# Reading the interface of a minibinder for a DUF5615 protein

Our target is a DUF5615 domain-containing protein: MKFKLDENIGQRGINQLKQAGYDVSTVLEQGLTSASDPTVIKVCQAEDRCLVTLDLDFSNPLQYVPSEYKGIAVLRLPNRATIDDLTDAIQTLIGGLQRENIIGNLWIIQRGRIRIYQQNDR

Our starting point is a minibinder of 71 residues: QSREEDLAILREFREKGISIIHTIIDFDTGKVTEYVLDSDETAEQMYALNQLLMNDAPDEEIDALQDKINQ

This is the structural model for those sequences.
Amino acid sequence: MKFKLDENIGQRGINQLKQAGYDVSTVLEQGLTSASDPTVIKVCQAEDRCLVTLDLDFSNPLQYVPSEYKGIAVLRLPNRATIDDLTDAIQTLIGGLQRENIIGNLWIIQRGRIRIYQQNDR
Amino acid sequence: QSREEDLAILREFREKGISIIHTIIDFDTGKVTEYVLDSDETAEQMYALNQLLMNDAPDEEIDALQDKINQ
């Protein structure tokens, strides 16, 4: 499973996903920190990567229709979040990946909880 | 994106036979809850919930709305 992490996810989160066996790329290392949200998500799609982001603007499944992308994971952290809050959210994401397919879906990850928006095409 | 635009998109999806499934997995309790967004009412409920999520509303407010939707 391949991910692209936004610039607000620090090295601890990057290492946590890598240690779980995932292929991780970052917005920061690609010089995309000033890129628009539509540009970032298009790069993720072109690279077959799930976006992992703290940006709650990605939380609308009718603006970023999940079936068009290779997964969107929005980490919804509490106010004044700690590094433990981040690592707990990423651990919840990893737990979800053991049971559900994120490709074509939007996941909103809150401590111990995942909200999944899935589009069925029948 | 406005409420009206969201509702129009969901209505178009329903006309095409496309559904949005909203699933909640709670790892602390093991509870799994699932909703199908297939009506104007469920579309309005999803819009209200997403506005709270996008605006970083307190967890208590999100939980209260979710409880109301679950009725």
């Amino acid at each position: 499973m391949k991910f692209k992490l936004d610039e607000n996810i620090g090295q601890r989160g990057i290492n946590q996903l890598k240690q779980a066996g995932y292929d991780v790329s970052t917005v920061l290392e690609q010089g995309l920190t000033s890129a628009s949200d539509p540009t970032v998500i298009k790069v993720c799609q072109a690279e077959d990567r799930c976006l992992v982001t703290l940006d709650l603007d990605f939380s609308n499944p009718l603006q970023y229709v999940p079936s068009e992308y290779k997964g969107i994971a929005v980490l919804r952290l509490p106010n004044r979040a700690t590094i433990d809050d981040l690592t707990d959210a990423i651990q919840t994401l990893i737990g979800g990946l053991q049971r559900e397919n994120i490709i074509g879906n939007l996941w909103i990850i809150q401590r111990g909880r995942i909200r999944i928006y899935q589009q069925n095409d029948r | 994106q406005s409420r009206e635009e969201d509702l129009a998109i969901l209505r178009e999806f329903r006309e095409k036979g496309i559904s949005i499934i909203h699933t909640i997995i709670d790892f602390d309790t093991g509870k799994v809850t699932e909703y199908v967004l297939d009506s104007d009412e469920t579309a309005e409920q999803m819009y209200a919930l997403n506005q709270l999520l996008m605006n970083d509303a307190p967890d208590e407010e999100i939980d209260a709305l979710q409880d109301k939707i679950n009725q």

Let's walk around the site. The binder's first strand pairs, backbone to backbone, with the target strand running from I114 to N120, and the loop after it reaches a target helix at T92 and G95. The binder's first two helices meet the target loop around N60 and L62. Acidic residues in and just before its third helix face the target's R76 and R113.

Each design is made from the best one so far, which we'll call the template. All the structures and effects here come from a model's predictions, and real binding may differ.

## The helices and the paired strand

We begin with M54R, in the binder's second helix, where methionine rests against the target's N60. Computed binding drops sharply. The arginine forms a salt bridge with target D57, but it leaves N60, and binder D56 loses touch with target L56. The new charge pair apparently cannot make up for that packing.

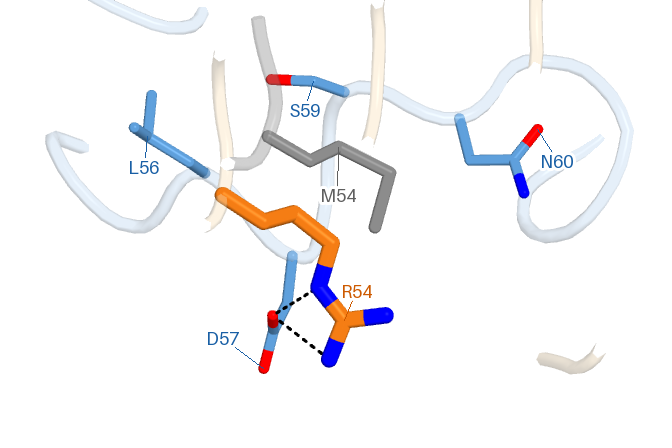
M54R beside target L56, D57, S59 and N60, with the old side chain in gray, the new one in orange and target residues in blue. The close-ups each come from a single predicted structure, whose polar contacts are dashed; some don't hold up in repeat predictions, and the text doesn't count them.

D26P replaces an aspartate at the end of the binder's first strand that forms a salt bridge with target R113. The calculation strongly disfavors it, and finds no reliable placement for the binder. Proline removes the charge and restricts the backbone, and either could be responsible.

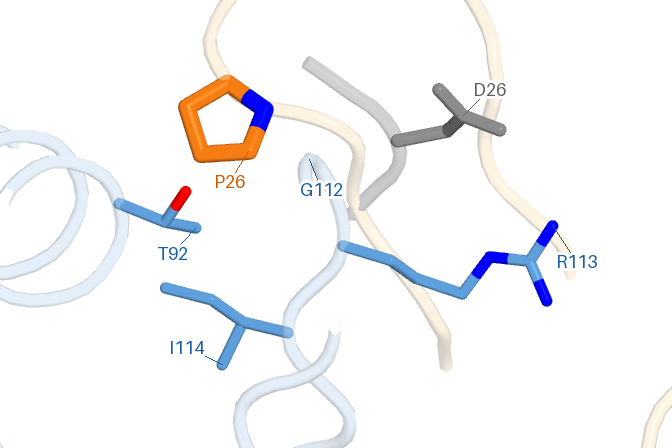
D26P laid onto the template's pose, near target T92, G112, R113 and I114.

In the binder's first helix, F13V swaps a ring that touches target V65 for a short, branched side chain. This design underperforms in silico. Valine makes no lasting contact with the target, probably because it cannot reach.

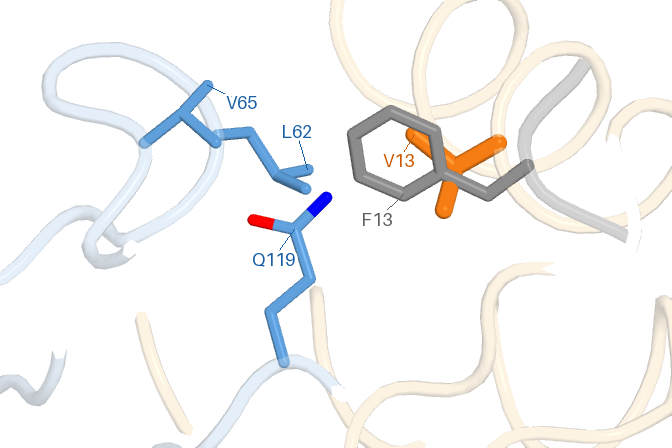
F13V with target L62, V65 and Q119.

Back on the strand, I25E changes a residue that lies against target E100 and pairs with the backbone of I114. The mutation is predicted to weaken binding. Glutamate keeps those contacts, touches target I116 and forms a salt bridge with R99. However, it also puts a negative charge beside E100, and that repulsion may outweigh the gains.

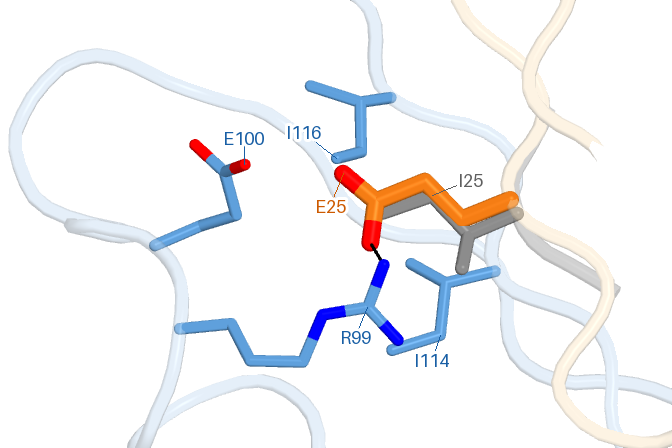
I25E among target R99, E100, I114 and I116.

M54Y puts an aromatic ring in place of the methionine that meets target N60. Computed binding goes down. Tyrosine only grazes target L56 and D57. As with arginine, the N60 contact disappears and binder D56 parts from L56, which suggests that methionine fits this spot better than either replacement.

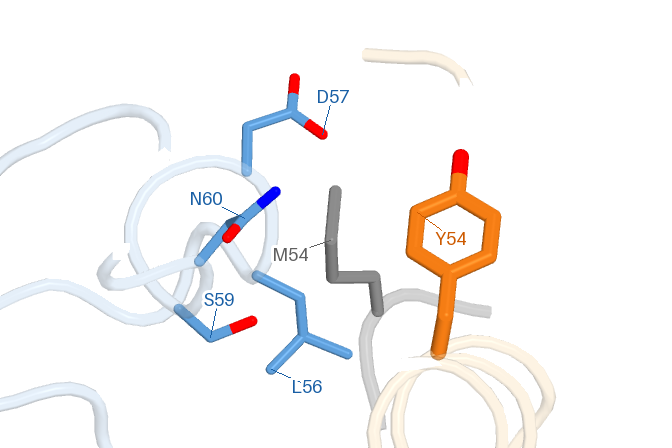
M54Y with target L56, D57, S59 and N60.

G17D adds an acid to the loop before the binder's strand, where glycine just brushes target N120. The prediction hardly moves. Aspartate only skims target N120 and R122, with no salt bridge, and the starting design remains our template.

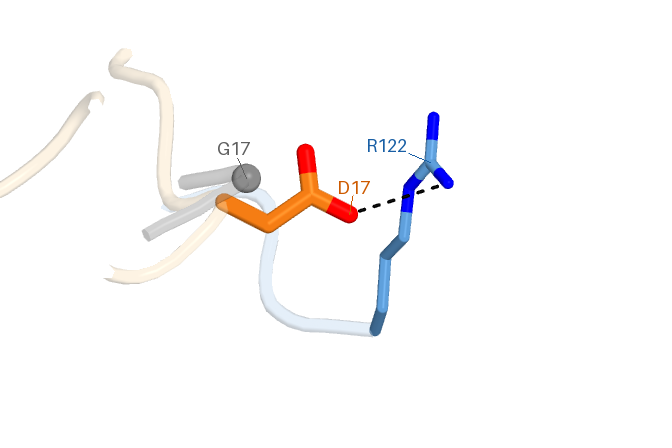
G17D near target R122.

## The L62 loop and the arginine patch

Now consider N50F, in the second helix, where asparagine makes a hydrogen bond to target Y117. This design outperforms the template in silico and takes its place. The ring settles against target P61, L62 and Y117, while binder H22 now makes a hydrogen bond to Y117. Some contacts go, including binder F13 with target V65, but covering this largely nonpolar patch seems to be worth more.

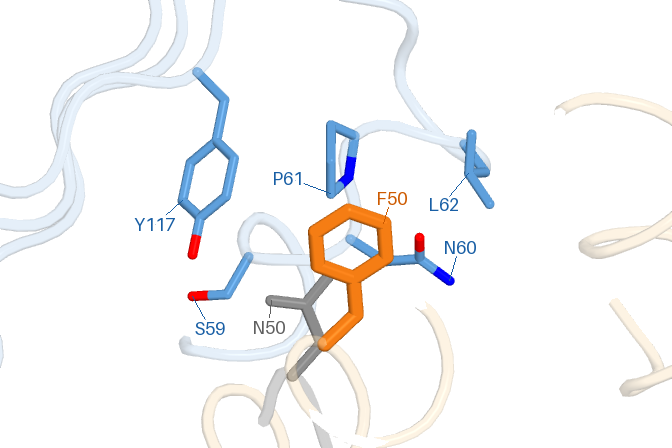
N50F with target S59, N60, P61, L62 and Y117.

I9Y enlarges a first-helix residue that has only glancing contact with target L62. It is disfavored by the calculation. Tyrosine engages L62 no better, and elsewhere binder D26 loses its salt bridge to target R113. The local contacts offer no clear explanation.

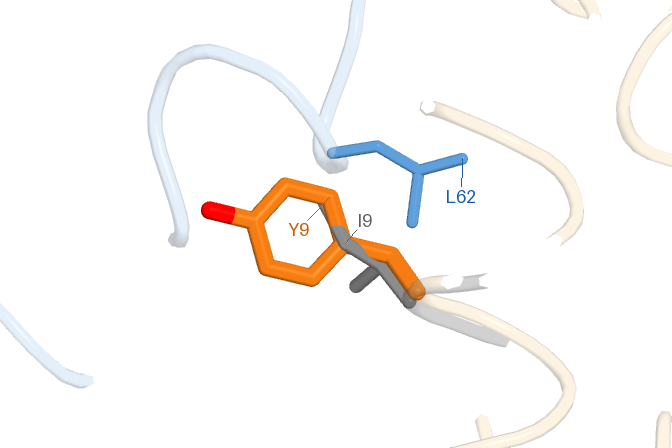
I9Y beside target L62.

In the third helix, D59S removes the charge from a residue that pairs with target R76 and hydrogen-bonds to Q110. Computed binding falls. Serine keeps the hydrogen bond, but the salt bridge is gone, as is the one from binder D26 to target R113. This arginine-rich surface appears to want a negative charge.

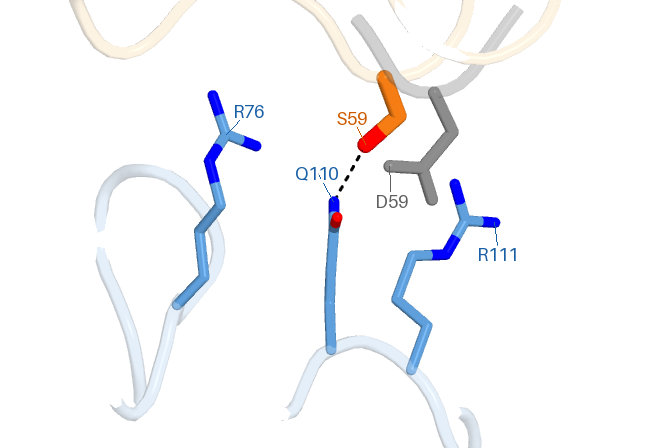
D59S with target R76, Q110 and R111.

## The strand and its flanks

F27L sits in the loop after the binder's strand. Here phenylalanine touches target T92, G95, R99, G112 and I114, and shares a backbone hydrogen bond with G112. The mutation is predicted to strengthen binding, so it joins N50F in the template.

Leucine gives up R99 and I114 and keeps the rest. Elsewhere, binder I25 meets target I116, binder F13 regains V65, and binder D59 pairs with R115, although the D26 salt bridge is lost. Perhaps the smaller side chain lets the wider interface settle.

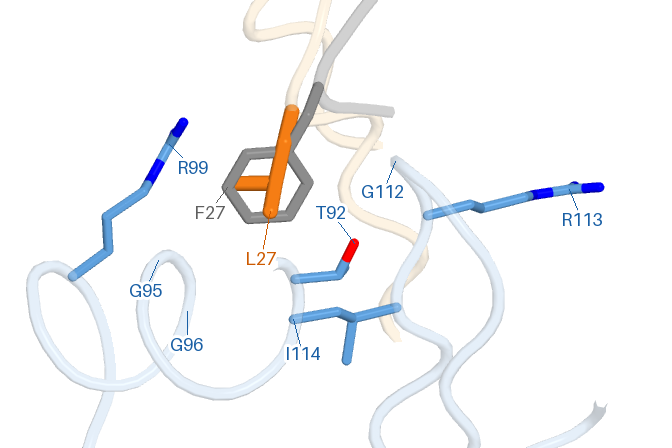
F27L with target T92, G95, R99, G112 and I114.

L53F changes a second-helix leucine that now nestles against target I108 and Y117. In silico, the design underperforms. The ring keeps both partners and adds target R115, but binder D59 loses its salt bridge to that arginine, and binder I25 leaves target I116. The added bulk may disturb the surrounding fit.

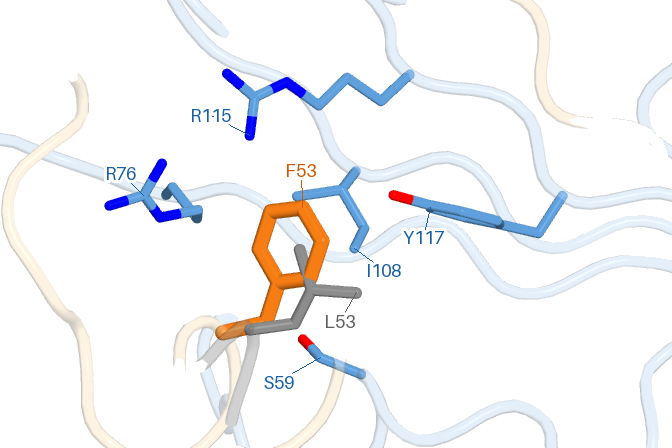
L53F with target S59, R76, I108, R115 and Y117.

I21L moves the branch point of a strand residue that touches target Q118 and N120 and pairs with Q118's backbone. Computed binding is essentially unchanged. Leucine keeps its hold on Q118 and lets go of N120, while binder S19 gains a hydrogen bond to the N120 backbone, possibly an even trade.

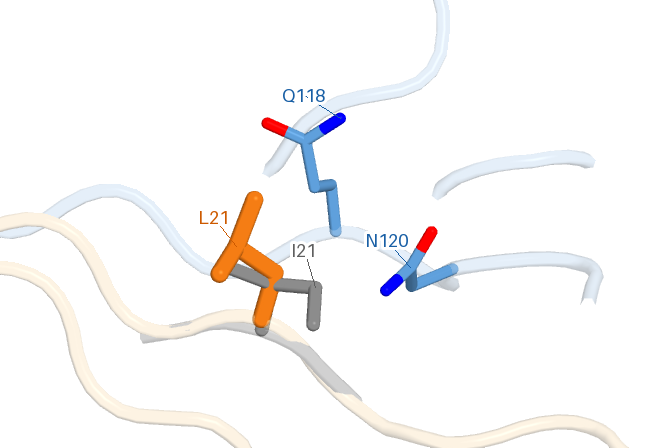
I21L beside target Q118 and N120.

Nearby, S19T adds a methyl group to a strand residue whose backbone pairs with target N120. The calculation disfavors it. Threonine preserves that pairing and nothing else visibly changes, so the contacts leave this result unexplained.

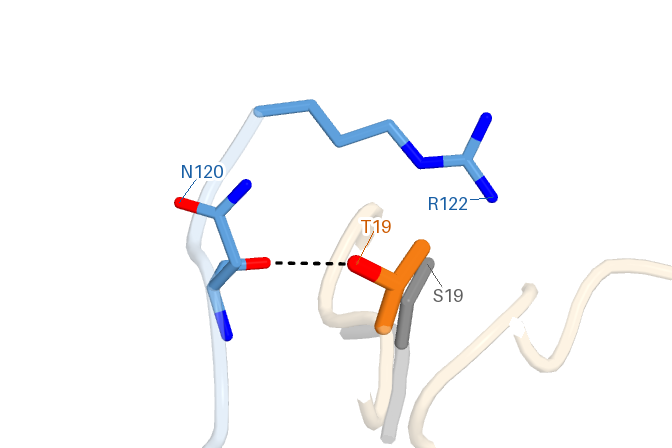
S19T with target N120 and R122.

## The first helix and the outer loop

D6N neutralizes a first-helix aspartate that hydrogen-bonds to target N60 and leans on L62. Weaker binding is predicted. Asparagine retains both contacts, and binder Q1 even gains a hydrogen bond to the backbone of target Q63. The charge itself may matter, though no contact shows why.

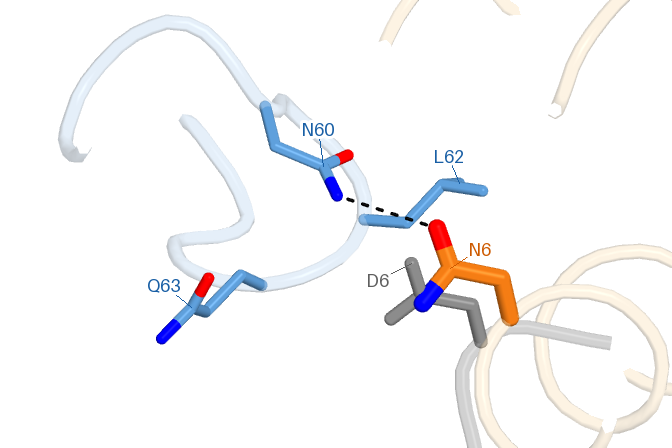
D6N with target N60, L62 and Q63.

D40E lengthens an acidic residue in a binder loop that has no regular contact with the target. Computed binding stays level. Glutamate finds no partner either, as we might expect away from the interface.

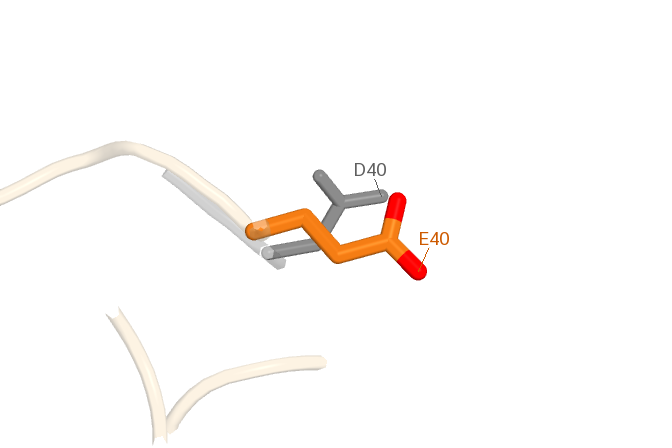
D40E, with no target residue close enough to draw.

D38E makes the same swap at another loop position without a steady target partner. The design performs on a par with the template in silico. The longer side chain still doesn't engage the target, and we carry neither loop mutation forward.

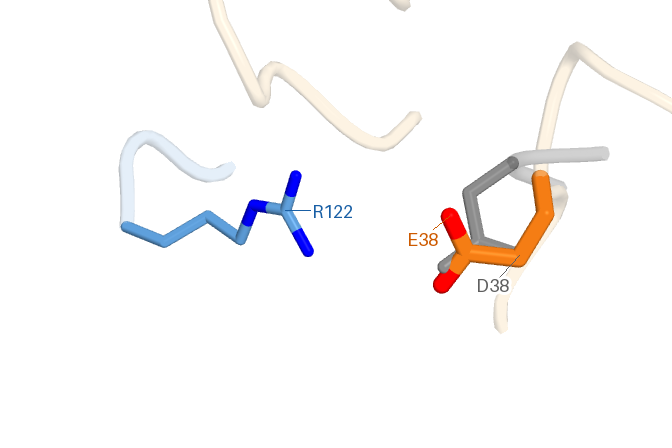
D38E with target R122.

## Around the target's Y117 and Q119

F50R puts a charged side chain where the binder's ring covers target P61, L62 and Y117. Computed binding goes down. Arginine lies against target N60 instead and leaves that patch. Phenylalanine has now outperformed both asparagine and arginine in silico, which points to a preference for nonpolar cover here.

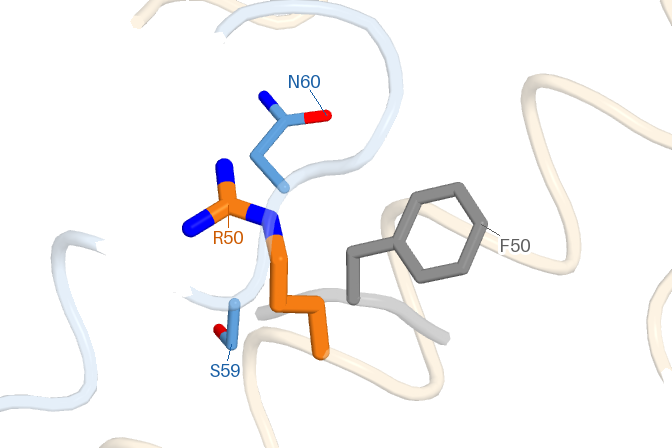
F50R near target S59 and N60, with the old binder laid onto the new pose.

H22R replaces the strand histidine that both rests on target Y117 and hydrogen-bonds to it. The mutation is predicted to weaken binding greatly. Arginine makes only faint contact with target I116 and Y117. Binder Q66 picks up a hydrogen bond to Y117, but binder L27 loses target T92 and G112, backbone bond included. A poor fit in mid-strand may loosen the loop beyond it.

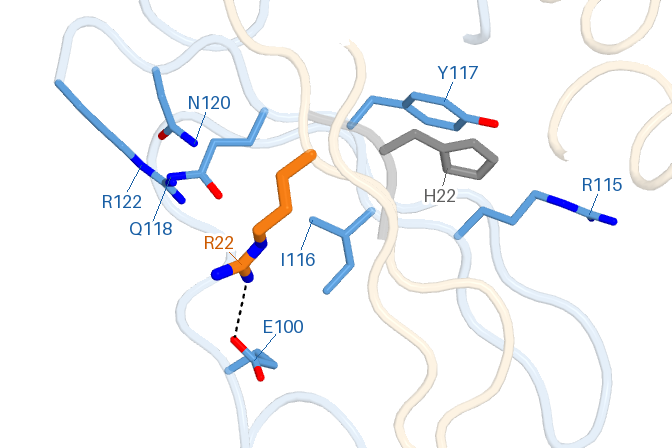
H22R with target R115, I116, Y117, Q118 and their neighbors.

F13Y adds a hydroxyl to the first-helix ring, which in this template touches target V65 and Q119. The calculation shows no real preference. Tyrosine stays against Q119 and gains a hydrogen bond to it, but leaves V65. Those changes plausibly cancel, and we keep the template.

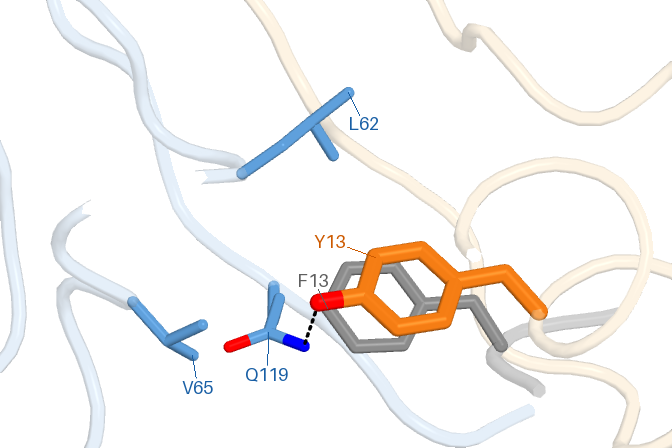
F13Y with target L62, V65 and Q119.

## The whole interface

The best design carries N50F and F27L, has a confidently predicted interface, and far outperforms the start in silico: QSREEDLAILREFREKGISIIHTIIDLDTGKVTEYVLDSDETAEQMYALFQLLMNDAPDEEIDALQDKINQ

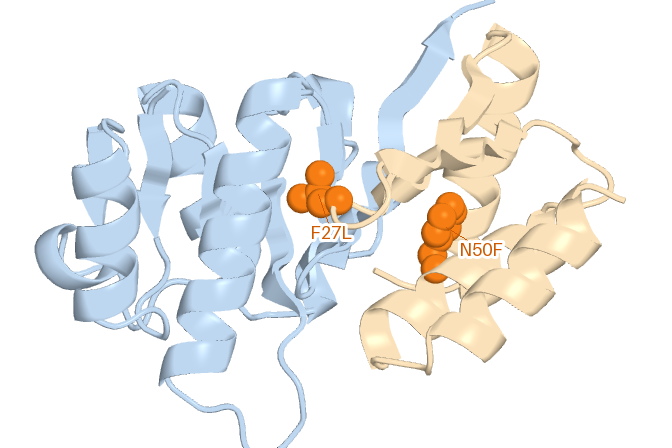
The final complex, with the target in pale blue, the binder in pale orange and the side chains that differ from the start as orange spheres.

So what does this target want? The predictions favor a binder strand that pairs with the target's through the backbones of positions 19, 21, 23 and 25. Along it, they prefer serine to threonine at 19, histidine at 22 against target Y117, and nonpolar isoleucine at 25 beside target E100. Just beyond, leucine suits position 27 better than phenylalanine.

On the binder's helices, they favor phenylalanine at 50 over the target's P61, L62 and Y117 patch, supported by leucine at 53, methionine at 54 and an aromatic ring at 13. Aspartate is preferred at 59, facing the target's arginines, and at 6, beside its N60.

The swaps tried at binder positions 17, 21, 38 and 40 make little computed difference. What the predictions penalize most is proline at 26 and arginine at 22 or 54. They also argue against a charge at 25 or 50, and against aromatic rings at 9, 53 or 54.